Mutating a minibinder against a pyruvate/ketoisovalerate oxidoreductase domain

Target, a catalytic domain-containing protein from Bacillota: MTVKNIFISGVGGQGTILAGKVITRALIEHGFDVKMSEIHGMAQRGGSVVTQIRYGEKVYSPVIEKGKADVLLAFEKLEALRYIDFLSNDGTLILNDLEIPPSTVLAGKEKYPENITEFVKNNIKNALIIDAVSKAKELGDVRVQNIILTGALAKVMSFDEEKFVKVIEEVVPEKYVEINVKAFKLGHKLV

Starting binder, 64 residues: DEDFSLSSSEDFRRLFIRAIVLIINAPIFGDFNEENRQEFFKLLKYLSEKELKKFSKIIKKFFQ

Co-folded model of the target and the binder:
Amino acid sequence: MTVKNIFISGVGGQGTILAGKVITRALIEHGFDVKMSEIHGMAQRGGSVVTQIRYGEKVYSPVIEKGKADVLLAFEKLEALRYIDFLSNDGTLILNDLEIPPSTVLAGKEKYPENITEFVKNNIKNALIIDAVSKAKELGDVRVQNIILTGALAKVMSFDEEKFVKVIEEVVPEKYVEINVKAFKLGHKLV
Amino acid sequence: DEDFSLSSSEDFRRLFIRAIVLIINAPIFGDFNEENRQEFFKLLKYLSEKELKKFSKIIKKFFQ
Repeated sequence: MTVKNIFISGVGGQGTILAGKVITRALIEHGFDVKMSEIHGMAQRGGSVVTQIRYGEKVYSPVIEKGKADVLLAFEKLEALRYIDFLSNDGTLILNDLEIPPSTVLAGKEKYPENITEFVKNNIKNALIIDAVSKAKELGDVRVQNIILTGALAKVMSFDEEKFVKVIEEVVPEKYVEINVKAFKLGHKLV
Repeated sequence: DEDFSLSSSEDFRRLFIRAIVLIINAPIFGDFNEENRQEFFKLLKYLSEKELKKFSKIIKKFFQ
């Protein structure tokens, strides 16, 4: 089995850390060798949380080279554009249709790029654009958008849905298990 | 739409995408260093006058 590469990016507070934890543990449940790296909040003028996950029969490094991501999971539109050169030619972009302006934009120093979703639709071979915020609100908690996106990723990569549900039950506080399982299954069904 | 459509050549599309990332990321995120600057100038050498005009139109559409 060849090594597969998952690149995740979002803005701090969007729950990318939980998504990365669920994915990593579910891949271990599949019997893969997994390496993961997280990079937090030190980016100048716009704190990203970046998670790189590589998995397969044997993995030696968590670092993903540009152009090598099989999936780019972007929790925010500009984060997608920021890291889109990591996506392989045949890779899939999973994009949360959400705008969170970085500090340079909030300060009025720069403009948030318009038309990101139009660019993606016209130029990325395999792109899935999901309004996970609205879907999470329909379930009753905007915070579960991260697990909706995780469900979409699991479908795209043909992972075992039941192993993800098991991991969610193990890592999520009992009070929130039901809504997170619903969120996962919703995201999986959307794609 | 057509103004956002890159070339059908896969290699050329990758070069365009890389150039777009470099020019957008530098001012917004401060992600521009000497390696990326050298890469950007190298990418510009592969673009014809027609391709440069298309690149410029795409950048303008991000910042209308």

The binder's first helix lay across the target's Leu78, Leu81, Arg82 and Asp85, while its third helix met target residues Pro113 to Phe119. All structures and binding outcomes here came from computational prediction, with nothing measured. Each variant was compared with its parent, the best design up to that point.

The first variant combined V21S, I24V and P27K. Binder Val21 had rested on target Asp85 and Ile24 on target Leu81, while Pro27 grazed target Thr104 and Glu110. The predicted verdict was improved binding, making this the parent. Ser21 hydrogen-bonded to the backbone of target Leu81 and Arg82, Val24 reached target Leu78 as well, and Lys27 formed a salt bridge with target Glu110. Better polar pairing may have helped, though no single mutation could be credited.

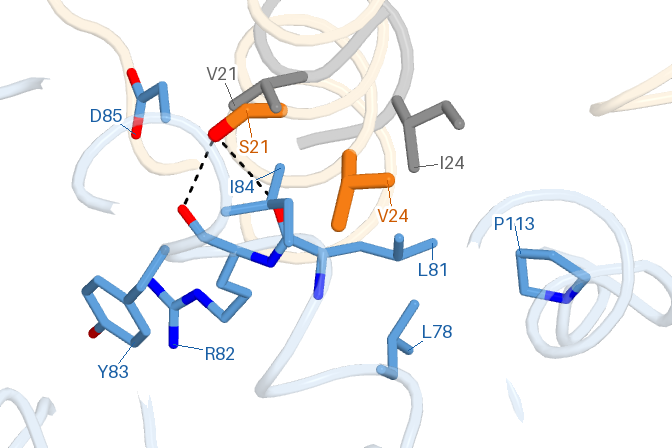
V21S and I24V near Leu78, Leu81, Arg82 and Asp85, with old side chains gray, new ones orange and target residues blue. Only one of the repeated predictions is pictured each time, with dashes for its possible hydrogen bonds; the discussion ignores those that don't recur across predictions.

Next came R18H, G30Q and N36Q. Binder Arg18 had brushed target Asp85, Asn36 had brushed target Lys66, and Gly30 had no stable partner. Compared with the parent, the set was predicted to reduce affinity sharply. The variant could not be placed reliably, and such faint original contacts did not explain why.

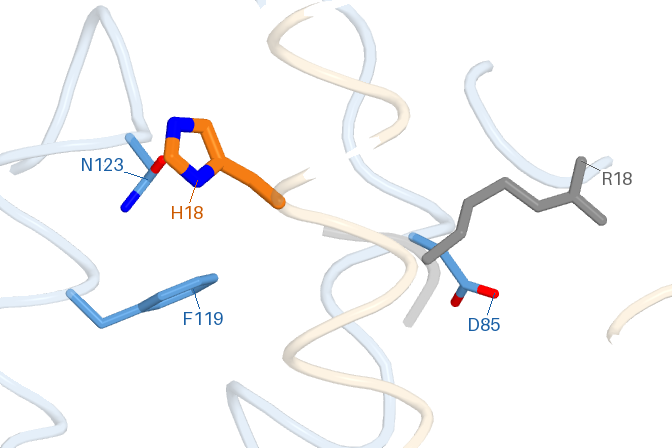
R18H, overlaid on the parent's pose, with target Asp85, Phe119 and Asn123.

F4E, N25R and F29Y followed. Binder Phe4 had no lasting contact, Asn25 hydrogen-bonded to target Arg82, and Phe29 lay against target Leu78, Arg82 and Pro102. With these mutations, affinity was expected to hold steady, so the parent stayed. Tyr29 kept the same neighbors and Glu4 found none. Arg25 paired with target Asp85 but approached the positive target Lys66, effects that may have canceled.

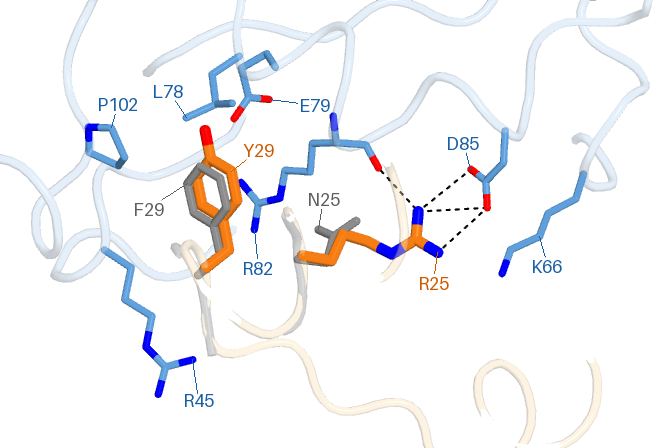
F29Y and N25R with target Lys66, Leu78, Arg82, Asp85 and Pro102.

K61A shortened a binder lysine that only skimmed target Asn115. Predicted affinity stayed about the same, and the mutation was not adopted. Alanine skimmed the same residue, suggesting that the long charged side chain contributed little in this parent.

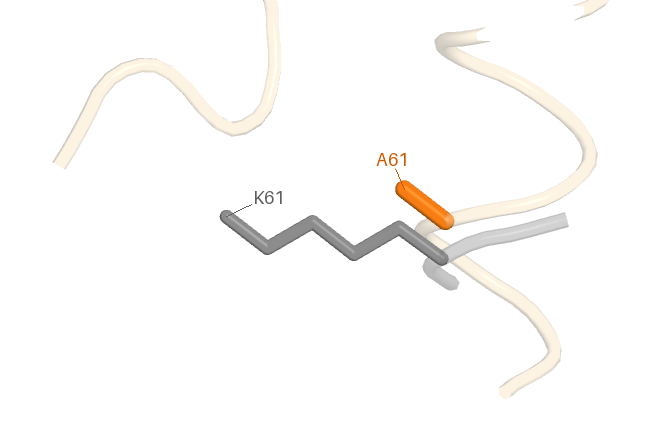
K61A, with no target residue near enough to draw.

Another variant carried R14I, I20V and V24F. Binder Arg14 had hydrogen-bonded to target Asn89, Ile20 had touched target Leu81 and Phe119, and Val24 target Leu78 and Leu81. When these entered the parent, modelled binding was greatly weakened. Ile14 could not form the hydrogen bond, Val20 lost target Leu81, and Phe24 traded target Leu78 for Pro113. The bulky ring may also have shifted the helix, since binder Asn25 lost a hydrogen bond to target Arg82.

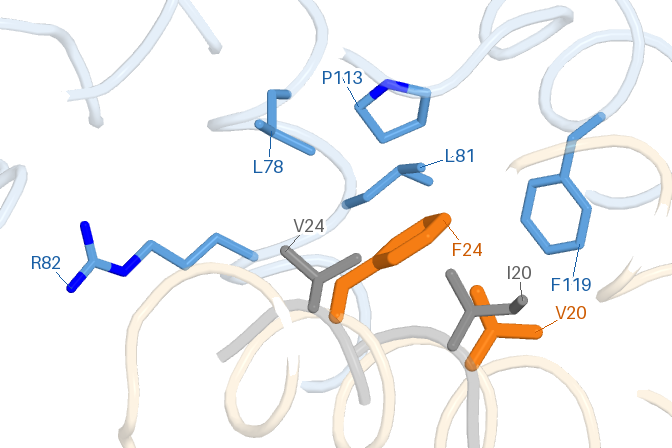
V24F and I20V among target Leu78, Leu81, Arg82, Pro113 and Phe119.

I28T was tested alone. Binder Ile28 had contacted target Leu78, Glu110 and Pro113, with a backbone hydrogen bond to target Thr104. The computed verdict was improved binding, and this became the parent. Thr28 kept all but the Glu110 contact and added a hydrogen bond to target Arg82. Threonine offers both a methyl and a hydroxyl, which probably suited this partly nonpolar, partly charged spot. Elsewhere, binder Phe4 settled onto the target.

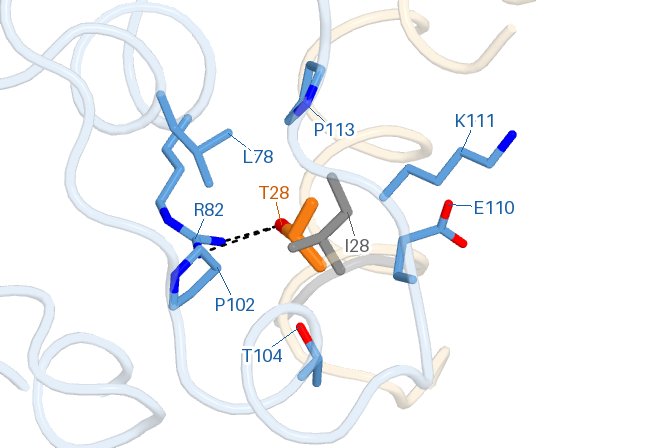
I28T with target Leu78, Arg82, Thr104, Glu110 and Pro113.

F4A, E10D and K61L came next. Binder Phe4 now lay on target Asn115, Glu118 and Phe119, Glu10 grazed target Asn89, and Lys61 formed a salt bridge with target Glu118. The trio was predicted to reduce affinity greatly. Asp10 touched target Asn89, but Leu61 lost the salt bridge, and both Ala4 and binder Leu6 left the target. Releasing the N-terminal loop may have contributed.

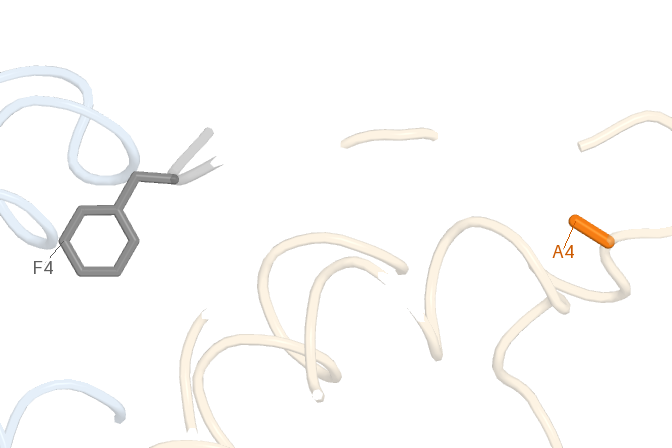
F4A, with the parent overlaid on the new pose and no target residue near enough to draw.

R18Y, K61R and F62L were then combined. Binder Arg18 had paired with target Asp85 beside Lys66, and Lys61 with target Glu118. Phe62 had nestled against target Leu81, Pro113 and Phe119. Affinity was expected to fall with this set. Both salt bridges disappeared, and Leu62 lost target Leu81 and Pro113, so either charge pairing or packing could have been responsible.

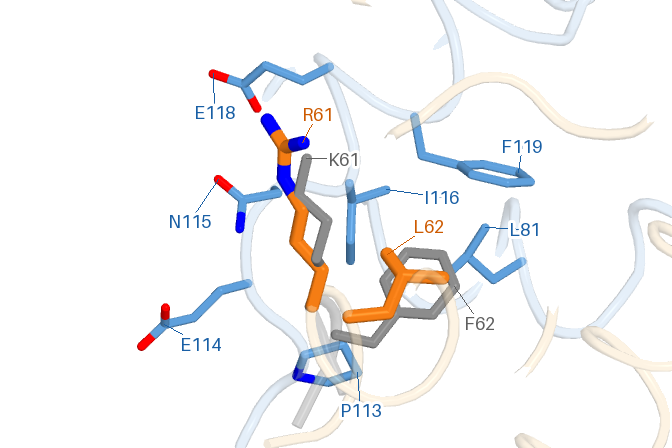
F62L and K61R with target Leu81, Pro113, Glu118 and Phe119.

The next variant held F4G, T28W and F29S. Binder Phe4 had covered target Asn115, Glu118 and Phe119, Thr28 had hydrogen-bonded to target Arg82 and Thr104, and Phe29 had leaned on target Ser48 and Arg82. Predicted affinity went down steeply. Trp28 reached target Pro102, Glu110 and Lys111 but gave up both of threonine's hydrogen bonds, while Gly4 and Ser29 made little or no contact. The larger ring apparently could not offset those losses.

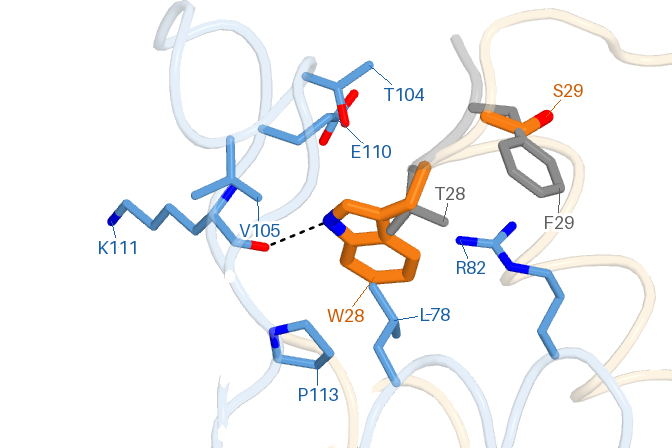
T28W and F29S with target Leu78, Arg82, Thr104, Lys111 and Pro113.

R18Y returned alongside V24T and F62Y. Binder Arg18 had paired with target Asp85, Val24 had touched target Leu81, and Phe62 target Leu81, Pro113 and Phe119. When these were introduced, computed binding was severely weakened. No trustworthy pose emerged, so any cause was conjecture, but placing hydroxyls against a nonpolar patch can be costly.

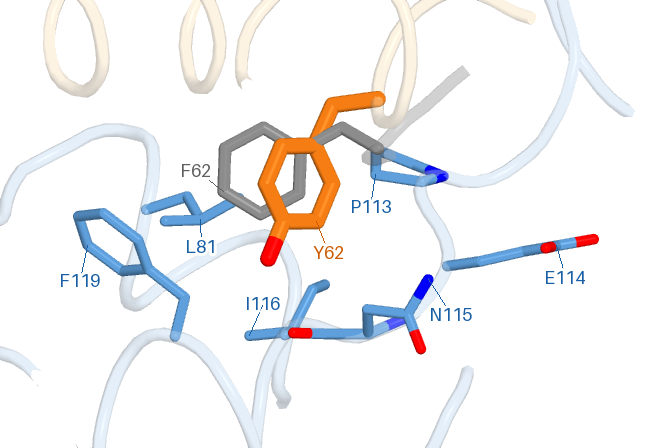
F62Y, overlaid on the parent's pose, with target Leu81, Pro113 and Phe119.

F4Y, R13E and I17V followed. Binder Phe4 had rested by target Phe119, Arg13 had hydrogen-bonded to the backbone of target Asn123, and Ile17 had touched target Ile84 and Asp85. The predicted verdict was much reduced binding. The pose was again too uncertain to interpret, although glutamate cannot donate a hydrogen bond to a backbone carbonyl as arginine can.

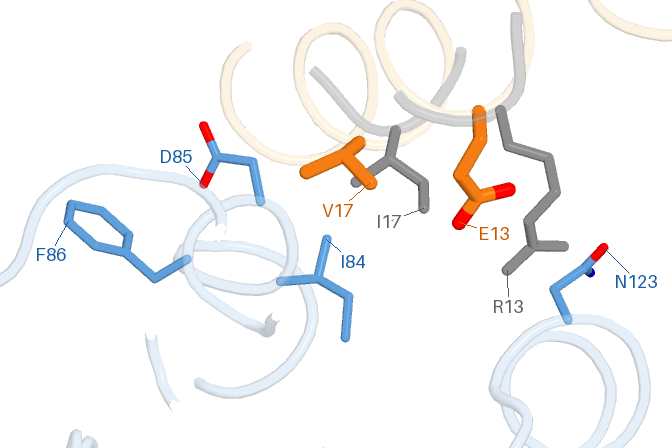
I17V and R13E, overlaid on the parent's pose, with target Ile84, Asp85 and Asn123.

F62L was then tested alone, replacing the binder ring that met target Leu81, Pro113 and Phe119. It was predicted to reduce affinity. Leu62 kept the backbone hydrogen bond to target Glu114 and touched target Leu81 and Ile116, but lost Pro113 and Phe119. Here, as in the earlier combination, leucine seemed too small to span the patch.

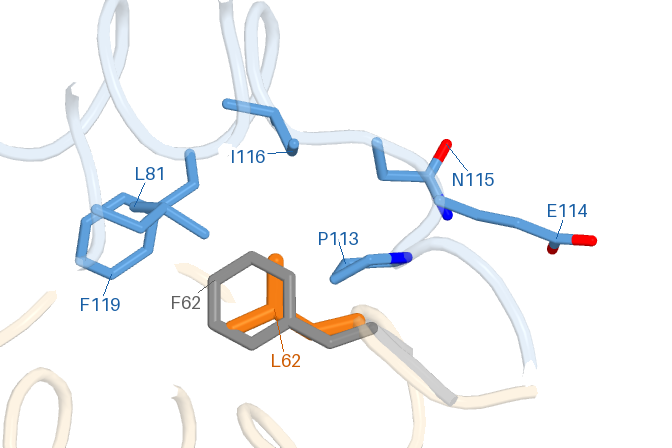
F62L among target Leu81, Pro113, Ile116 and Phe119.

F29D, G30L and D31A altered adjacent binder residues. Phe29 had leaned on target Ser48 and Arg82, Gly30 had grazed target Thr104, and Asp31 had no regular partner. Affinity was expected to fall a long way. Leu30 met target Thr104, but Asp29 made only glancing contacts and Ala31 none, while binder Arg18 lost its salt bridge to target Asp85. Replacing a glycine at the helix end may have strained the turn.

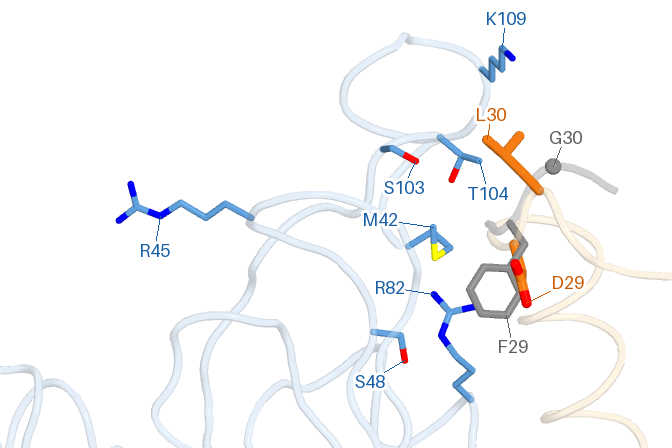
F29D and G30L with target Ser48, Arg82 and Thr104.

I17K, F29L and D31Q came next. Binder Ile17 had contacted target Ile84 and Asp85, Phe29 target Ser48 and Arg82, and Asp31 nothing consistently. Predicted affinity went up, and this became the parent. Lys17 kept target Ile84 and hydrogen-bonded to target Asn89, while Leu29 made only light contact, Gln31 made none, and binder Phe4 lost its packing. Lysine's nonpolar stem and polar tip offered a plausible explanation, though it was never tested alone.

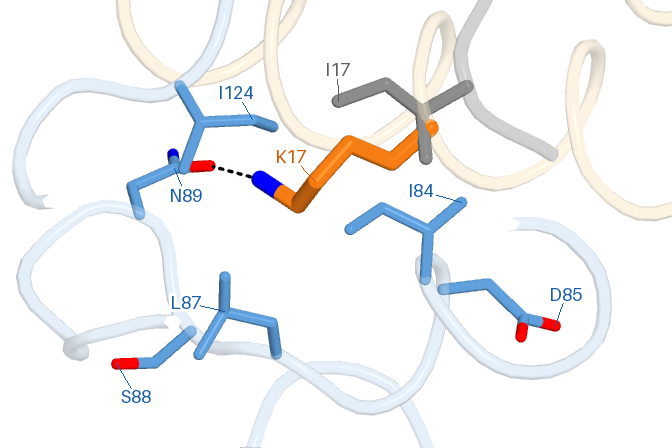
I17K with target Ile84, Asp85 and Asn89.

V24A, K27Q and Q64R were tried together. Binder Val24 had touched target Leu81, Lys27 had brushed target Glu110, and Gln64 had hydrogen-bonded to target Lys111 and Glu114. With these in the parent, modelled binding was greatly weakened. Ala24 still met target Leu81, and Gln27 made a backbone hydrogen bond to target Thr104, but Arg64 lost its hold. A loosened C-terminus may have contributed, as may the lost salt bridge between binder Arg18 and target Asp85.

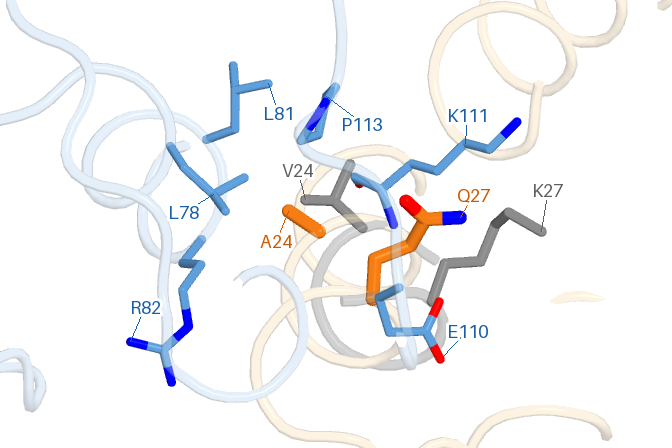
V24A and K27Q with target Leu78, Leu81, Arg82 and Glu110.

The best design carried I17K, V21S, I24V, P27K, I28T, F29L and D31Q. It had a confidently modelled interface and was predicted to bind far better than the starting binder.

Its sequence: DEDFSLSSSEDFRRLFKRAISLIVNAKTLGQFNEENRQEFFKLLKYLSEKELKKFSKIIKKFFQ

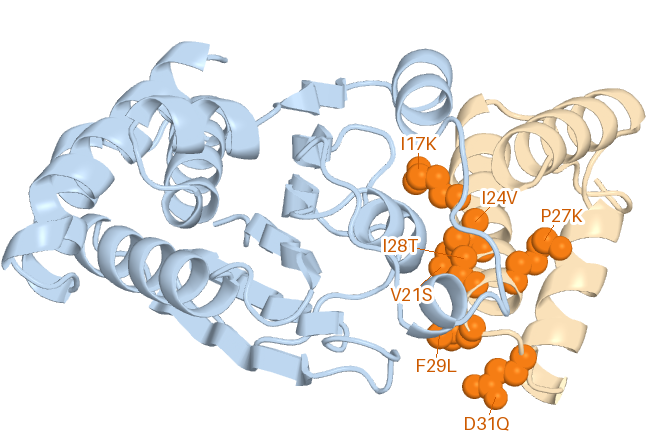
The final complex, with the target pale blue, the binder pale orange and the mutated side chains as orange spheres.

The predictions favored a nonpolar center bordered by hydrogen bonds. Single mutations gave the firmest lessons: phenylalanine over leucine at binder position 62, spanning target Leu81, Pro113 and Phe119, and threonine over isoleucine at 28, beside target Leu78 and Arg82. Less directly, they favored the binder's aliphatic Ile20 and Val24 in the center, small polar Ser21 and Asn25 facing target Arg82, Arg18 near target Asp85, Lys17 reaching target Asn89, and Gln64 beside target Glu114.

Binder position 29 tolerated tyrosine or leucine, and 61 tolerated alanine in an early parent. Beyond shrinking Phe62, the predictions argued against large rings at 24 or 28, extra hydroxyls at 24 and 62, a negative charge at 13, and replacing Gly30, although those warnings all came from combined mutations.